Researcher: The target is a universal stress protein from Clostridium tyrobutyricum: MYIIFEPIINGVYNNRVINIHGKTHFTKINKITSYNNIALALDFTKNDGAVLSHAVNLAKKDTILILIHVIESAGASIYGTQVNDSETQNDRKRLNFYVEQLTKLGIKNSIYEVGYWKAEKSIAEIVEKQSADLLILGTHGHKGITDILFETVTDKVKHKITIPILIAR

The starting design is a 70-residue minibinder: QPPLKYIRETRKFMDEWLMRNKEYREFDKKADAGEIGGYKEEKAQLKKIMDKYKPEIDAYVRKKLAEAAQ

The two are predicted to dock like this:
């Protein structure tokens, strides 16, 4: 038993050394058959069309679409979360219009959320909260989304997105 | 409820004031570097800063809204 354990440990170490020297690492390819919870970052521009279209194409019968818009304002974060805030209500109305159009296309399970302040951090927070397994972004949009894609790994970074990201054109 | 334009201008002027405030700028830099301990804690600290400076923020916003209405 002890001898068998030692070869396994050495095998893992040797694979790491091979990767360090730039040799090809053979990774098992697993089929992904569907996404359960697809998050969409929407900014109410032409870019939304591509994001929504790819979401419709990828959605299956029980897929939940989570439509996200972030109001990028610190003031909104503190004083704009109240029910009577007309900017939040306006953006909810726009998101609900998308939900209605998705329903007409046969998408049964669409919800929306409005975030505030930092787009990338708000999106990461909602992705985690909703257990999203795919995030779809437009090619242009919220400042800081590119930083999510190329974020430097540190122990203090709490808002890292680890799920697949589709950049829609 | 207030008109959409009024709310957007109010938020714009609040954000303008914050970007000129040294305490907020140092906080925002640390938050962006991941030094605050997570987004929930960052939101809590943002609230403390805005509450601390609420009189100054309110005065600036009031002045800017009045100027924009002329």
């Amino acid at each position: 038993m002890y001898i068998i354990f030692e070869p396994i440990i050495n095998g893992v170490y040797n694979n790491r050394v091979i990767n360090i020297h730039g040799k090809t690492h053979f990774t098992k390819i697993n089929k992904i058959t569907s996404y359960n919870n697809i998050a969409l970052a929407l900014d109410f521009t032409k870019n939304d069309g591509a994001v929504l279209s790819h979401a419709v194409n990828l959605a299956k019968k029980d897929t939940i679409l989570i439509l996200i818009h972030v109001i990028e304002s610190a003031g909104a974060s503190i004083y704009g979360t109240q029910v009577n805030d007309s900017e939040t209500q306006n953006d909810r109305k726009r998101l609900n219009f998308y939900v209605e159009q998705l329903t007409k296309l046969g998408i049964k399970n669409s919800i929306y959320e409005v975030g505030y302040w930092k787009a990338e951090k708000s999106i990461a927070e909602i992705v985690e909260k909703q257990s999203a397994d795919l995030l779809i972004l437009g090619t242009h949009g919220h400042k800081g989304i590119t930083d999510i894609l190329f974020e430097t790994v540190t122990d203090k970074v709490k808002h890292k997105i680890t799920i697949p990201i589709l950049i829609a054109r | 409820q207030p008109p959409l334009k009024y709310i957007r201008e109010t938020r714009k002027f609040m954000d303008e004031w914050l970007m000129r405030n040294k305490e907020y700028r140092e906080f925002d830099k640390k938050a962006d570097a991941g030094e605050i301990g997570g987004y929930k804690e960052e939101k809590a600290q943002l609230k403390k800063i805005m509450d601390k400076y609420k009189p100054e923020i309110d005065a600036y916003v009031r002045k800017k809204l009045a100027e924009a209405a002329q």

Where does it sit?

Modeller: It covers the target's A74, G75, I78 and Y79, the acidic D85 and E87, and a patch around W117, K118 and K121. Every residue we number above 70 is the target's; the rest are the binder's. The complexes are modelled, so structures and binding outcomes alike are predictions, not measurements.

Researcher: What does the first step, L4Y, G38K and L46E, do?

Modeller: It ranks far lower than the start, with no reliable placement on the target. L46 lay against A74, I78 and W117, where a charge is probably costly, though the substitutions aren't separated.

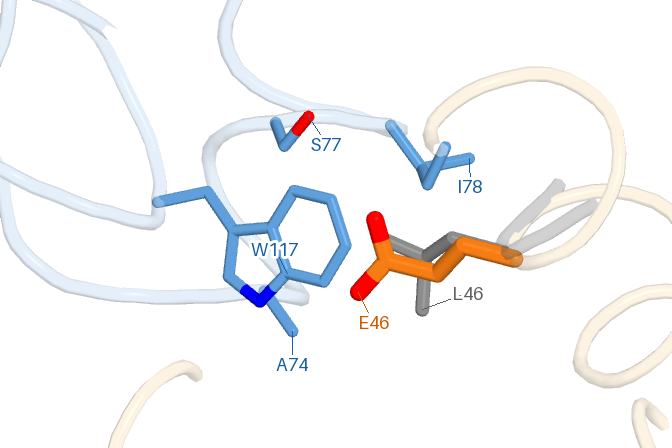
L46E overlaid on the earlier pose, with the old side chain gray, the new one orange, and target A74, I78 and W117 blue. The close-ups each come from a single predicted structure, whose polar contacts are dashed; the discussion ignores those that don't recur across predictions.

Researcher: And A31P, G34T and Y39F?

Modeller: Predicted binding is greatly reduced, and the pose is uncertain. Phenylalanine lacks the hydroxyl available for Y39's hydrogen bonds to S122 and the backbone of Y116 and K118. Proline may also distort the binder's second helix.

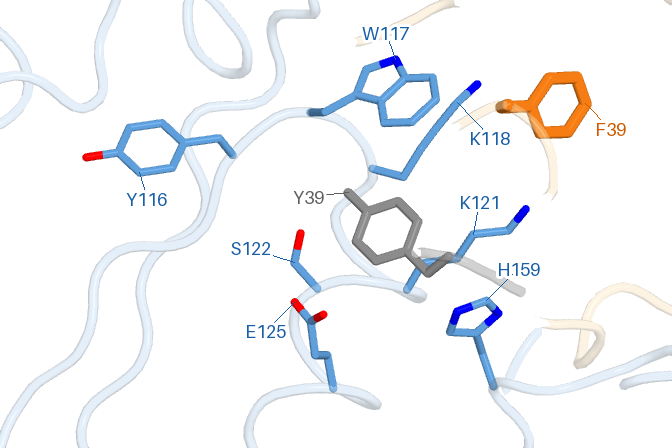
Y39F overlaid on the earlier pose, near target Y116, K118 and S122.

Researcher: D28S, E42M and K47P?

Modeller: They come out far behind in the prediction, without a dependable complex. The acids that paired with K118 and K121 are gone, and proline, replacing a lysine that touched I78, may disrupt the third helix.

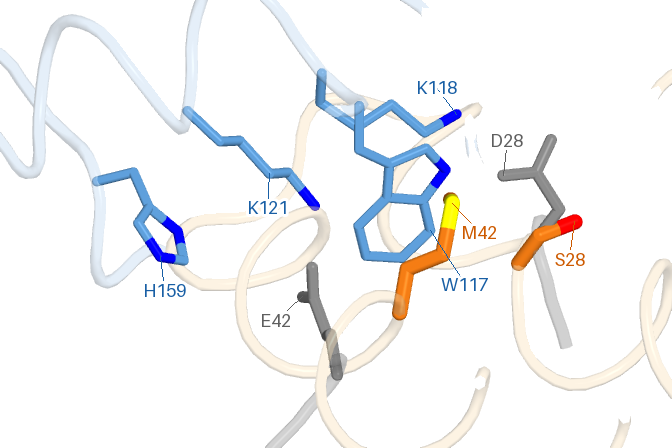
E42M and D28S overlaid on the earlier pose, near target K118 and K121.

Researcher: What about D32E with L46K?

Modeller: That ranks far lower, with no trustworthy pose. Position 32 keeps the charge that paired with K118, so the likelier cause is lysine in leucine's nonpolar patch.

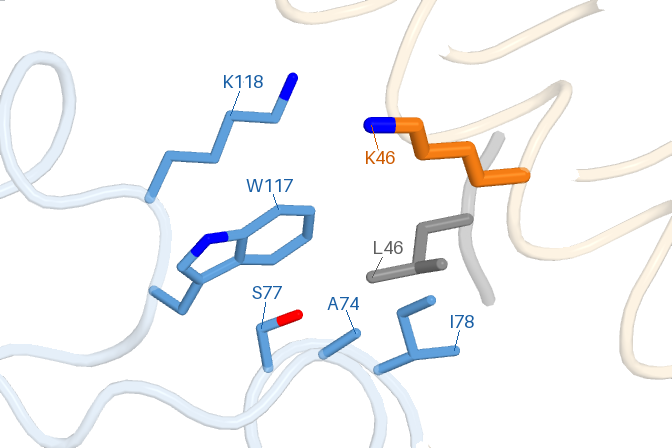
L46K beside target A74, I78 and W117.

Researcher: R11Y with M50F?

Modeller: This pair is predicted to improve binding and becomes the current lead. Y11 gives up arginine's salt bridges to D85 and E87, but hydrogen-bonds to D85 and adds contact with G75 and Y79. F50 keeps G75 and I78 while trading Y79 for A74. Broad rings may suit this helix's small residues, though neither can take sole credit.

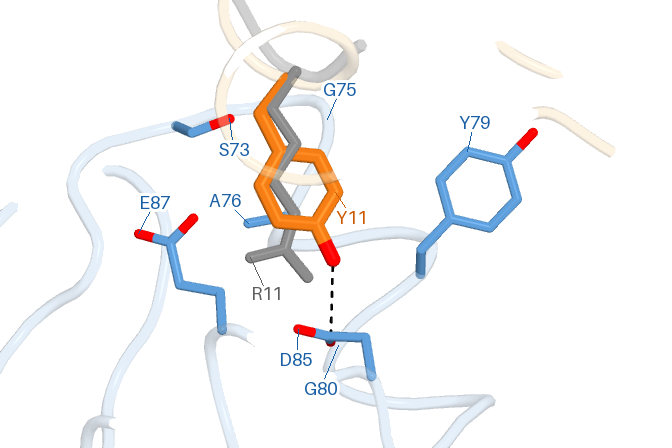
R11Y among target G75, Y79, D85 and E87.

Researcher: R8K, Y11M and F50V?

Modeller: They rank far below the current lead. K8 still pairs with E87, but M11 reaches only G75 and A76, and V50 only I78. Losing the rings' coverage probably matters.

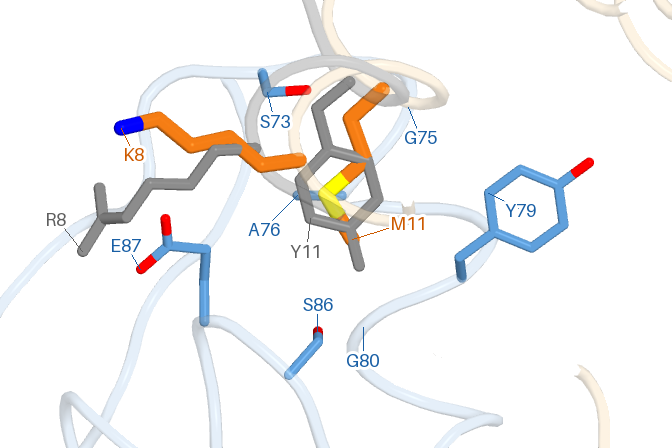
Y11M and R8K near target G75, A76 and E87.

Researcher: How do D15R and Y39R fare?

Modeller: They are predicted to impair binding severely, leaving the placement unresolved. D15 hydrogen-bonded to S73 and the backbone of A74 and G75, an acceptor role arginine's side chain cannot fill. R39 may also repel K118 and K121.

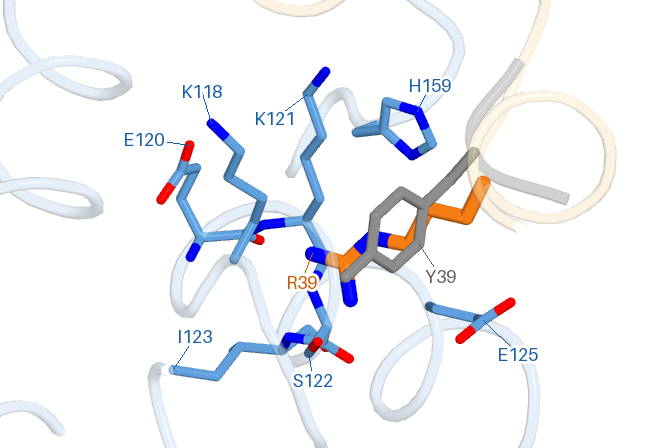
Y39R overlaid on the earlier pose, near target K118 and K121.

Researcher: L4F and Y39S?

Modeller: Predicted binding is reduced. Position 4 moves from grazing S86 to touching V83. S39 hydrogen-bonds to E125, which loses its salt bridge with K43, and serine seems too small to replace tyrosine against W117, K118 and K121.

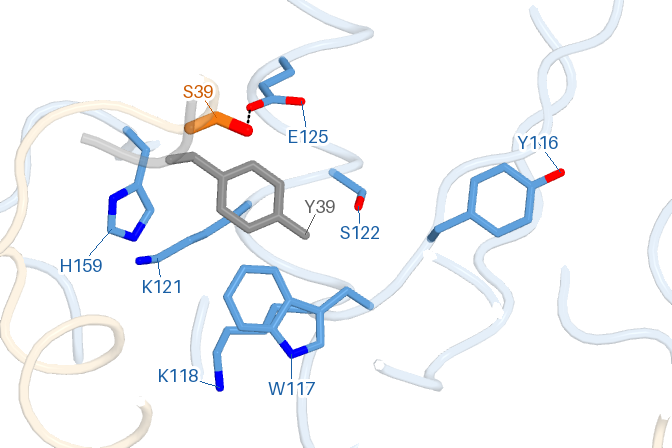
Y39S near target W117, K121 and E125.

Researcher: D15P with L46M?

Modeller: This step falls far behind in the prediction and yields no clear pose. Methionine stays nonpolar, so I suspect proline, which removes D15's hydrogen-bonding side chain and may bend the first helix.

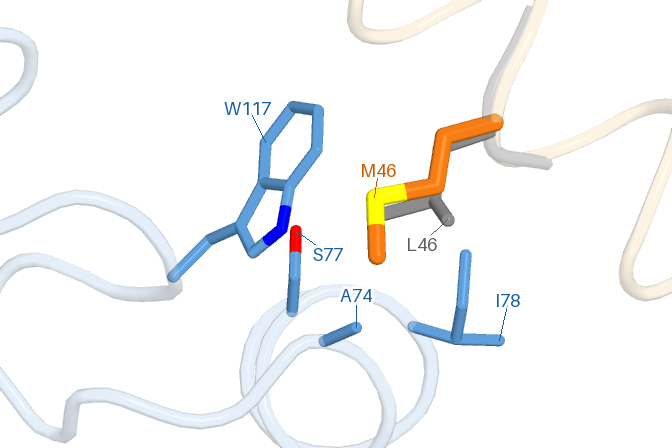
L46M overlaid on the earlier pose, beside target A74, I78 and W117.

Researcher: I7V, Y39V and L46V?

Modeller: They rank lower. V46 keeps leucine's partners, while V7 loses D85. V39 touches K121, E125 and H159 but loses W117 and tyrosine's side-chain hydrogen bonds, plausibly the larger cost.

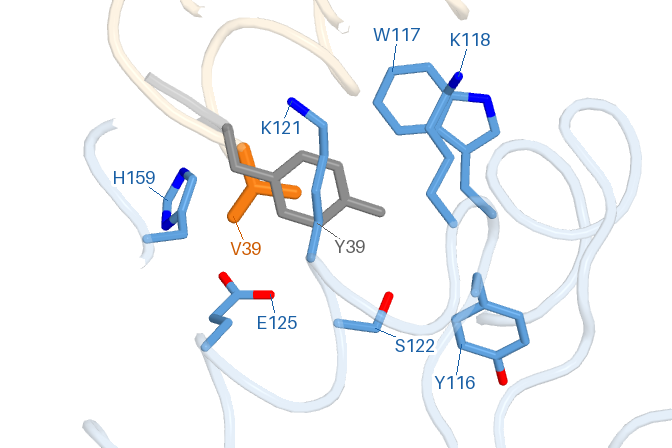
Y39V near target W117, K121 and H159.

Researcher: Y11L, E42R and L46F?

Modeller: Predicted binding drops sharply, and no arrangement is convincing. Leucine cannot reproduce Y11's hydrogen bond to D85, arginine reverses the charge that paired with K121, and phenylalanine may crowd position 46. Any could contribute.

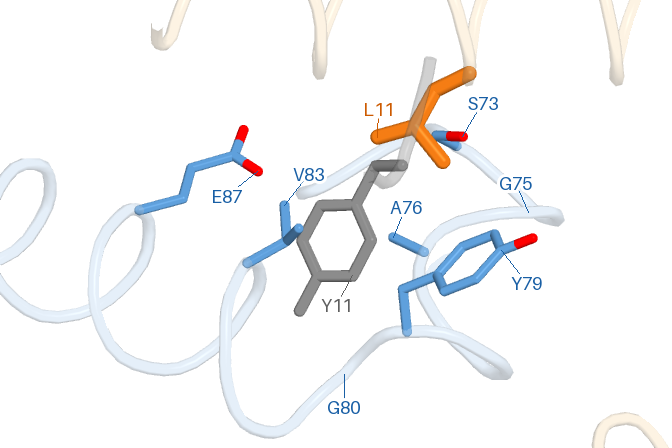
Y11L near target G75, A76 and Y79.

Researcher: What about A31V and G38S?

Modeller: They come out ahead in the prediction and join the current lead. V31 keeps the backbone hydrogen bond to K121 and now nestles against W117, K118 and K121. Y24 gains a hydrogen bond to W117, while Y39 loses packing with H159. S38 makes no lasting contact, so valine's added packing is the likelier explanation.

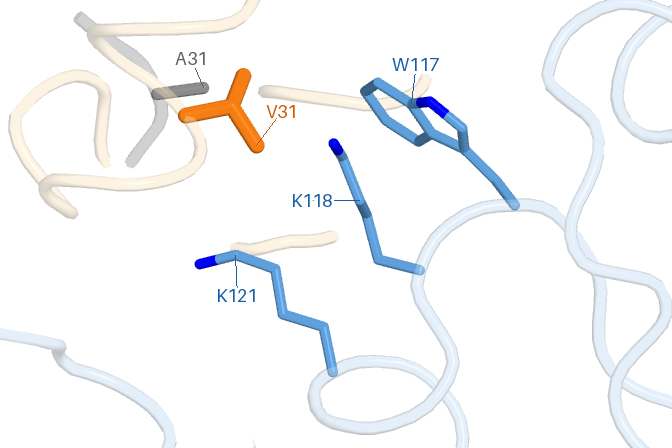
A31V beside target W117, K118 and K121.

Researcher: P2E and K43L?

Modeller: Predicted binding is essentially unchanged, so neither is kept. E2 gains hydrogen bonds to S86, while L43 still touches W117 but loses the E125 salt bridge. These may offset each other.

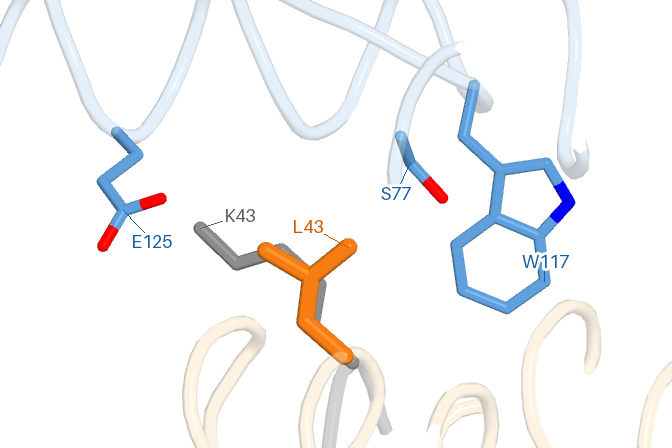
K43L near target W117 and E125.

Researcher: I7D, R20Q and K54R?

Modeller: This design ranks higher and becomes the current lead. R54 hydrogen-bonds to Y79, which lysine only brushed. D7 eases off E87, and position 20 stays outside the interface. Nearby, L4 and Y6 gain backbone hydrogen bonds with N84, and Y6 meets Y79. A better-seated binder loop may help, but no substitution is isolated.

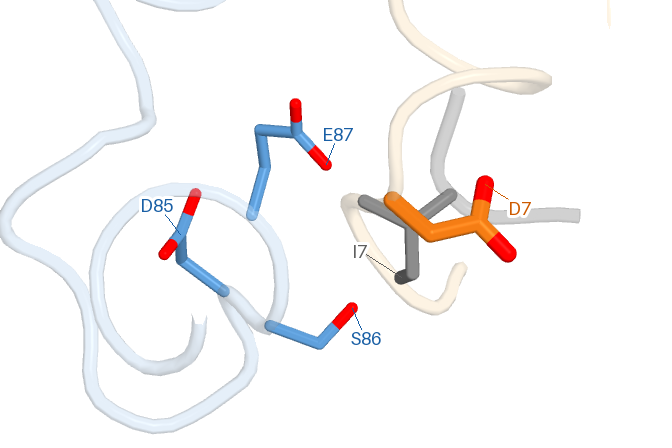
I7D near target D85, S86 and E87.

Researcher: Y39M with L46M?

Modeller: The pair is predicted to impair binding. M46 retains leucine's partners, whereas M39 touches only K121 and E125, suggesting that tyrosine's ring and hydrogen bonds are missed.

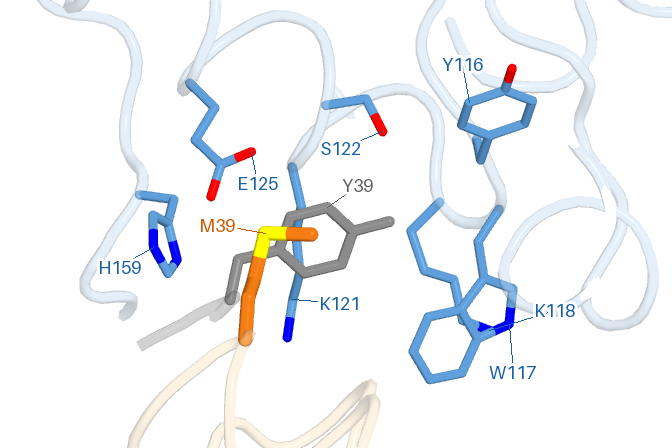
Y39M near target W117, K121 and E125.

Researcher: D32E with Y39W?

Modeller: It ranks about level, and the current lead stays. E32 still pairs with K118. W39 loses tyrosine's hydrogen bonds but covers W117, K118 and K121 and bonds to E125, so another ring with a polar group can apparently serve.

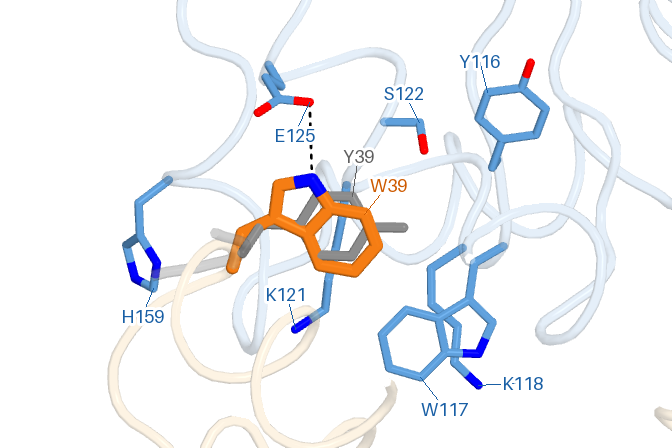
Y39W among target W117, K118, K121 and E125.

Researcher: Y6L and M19E?

Modeller: The prediction hardly moves, and neither carries forward. L6 keeps contact with Y79, N84 and D85, adds Q82, and still bonds to S86 through its backbone, so a ring seems optional here. Position 19 stays off the target.

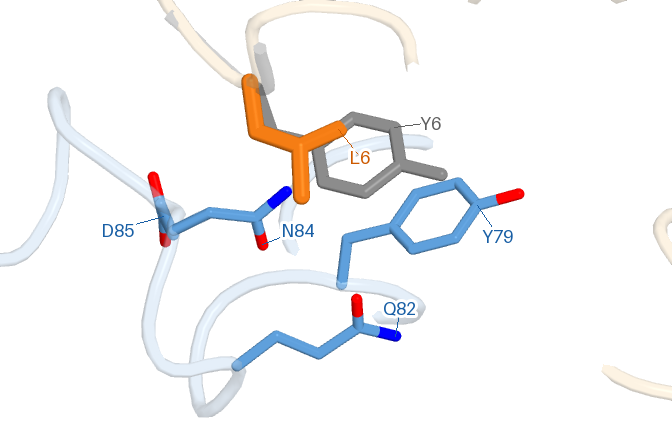
Y6L beside target Y79, Q82, N84 and D85.

Researcher: R8Q with D32E?

Modeller: Predicted binding is about the same, so the current lead stands. Q8 loses the E87 salt bridge but also the like charge near R94, perhaps an even trade. E32 keeps aspartate's contacts.

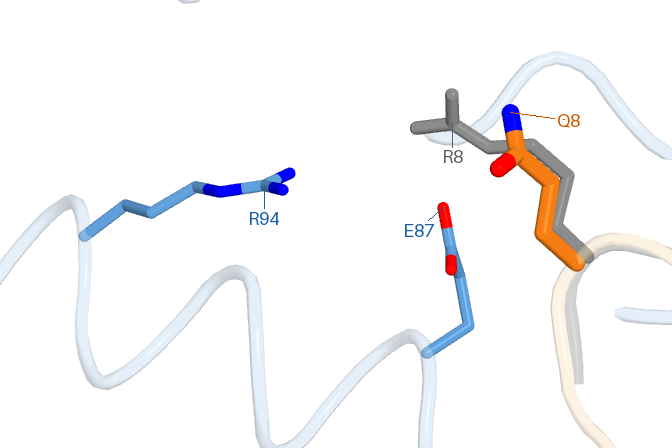
R8Q near target E87 and R94.

Researcher: L46A and F50E?

Modeller: They rank far lower. A46 retains only W117 and E50 only I78, while the binder's loop lets go of N84. Shrinking one side chain and charging the other probably leaves the nonpolar patch poorly covered.

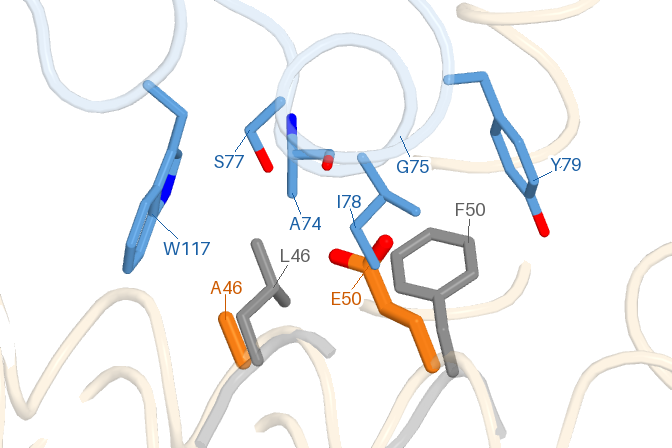
F50E and L46A near target A74, I78, Y79 and W117.

Researcher: Which design is best overall?

Modeller: The one carrying I7D, R11Y, R20Q, A31V, G38S, M50F and K54R, which ranks far above the start in predicted binding: QPPLKYDRETYKFMDEWLMQNKEYREFDKKVDAGEIGSYKEEKAQLKKIFDKYRPEIDAYVRKKLAEAAQ

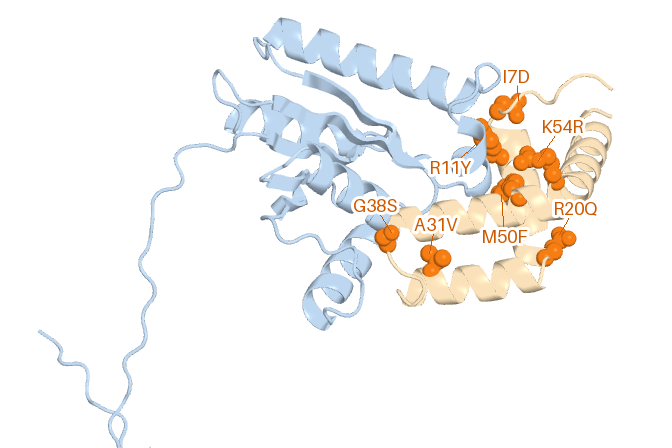
The final complex, with the target pale blue, the binder pale orange, and side chains that differ from the start as orange spheres.

Researcher: What does this target want from a binder?

Modeller: Substitutions always came in groups, so individual roles are inferred. The predictions favor aromatic rings at binder positions 11 and 50 over the target helix from A74 to Y79, leucine at 46 between I78 and W117, and valine at 31 against W117 and the neighboring lysines. At 39 they favor a ring that can also hydrogen-bond, either tyrosine or tryptophan.

Around that core, the higher-ranking designs keep D15 by S73 and acids at 28, 32 and 42 facing K118 and K121. The best adds R54 against Y79 and backbone bonds to N84. Positions 2, 6, 8, 19 and 43 appear more tolerant. The predictions argue against charges at 46 or 50, smaller side chains at 11, 39 or 50, arginine at 15, 39 or 42, and proline within the helices.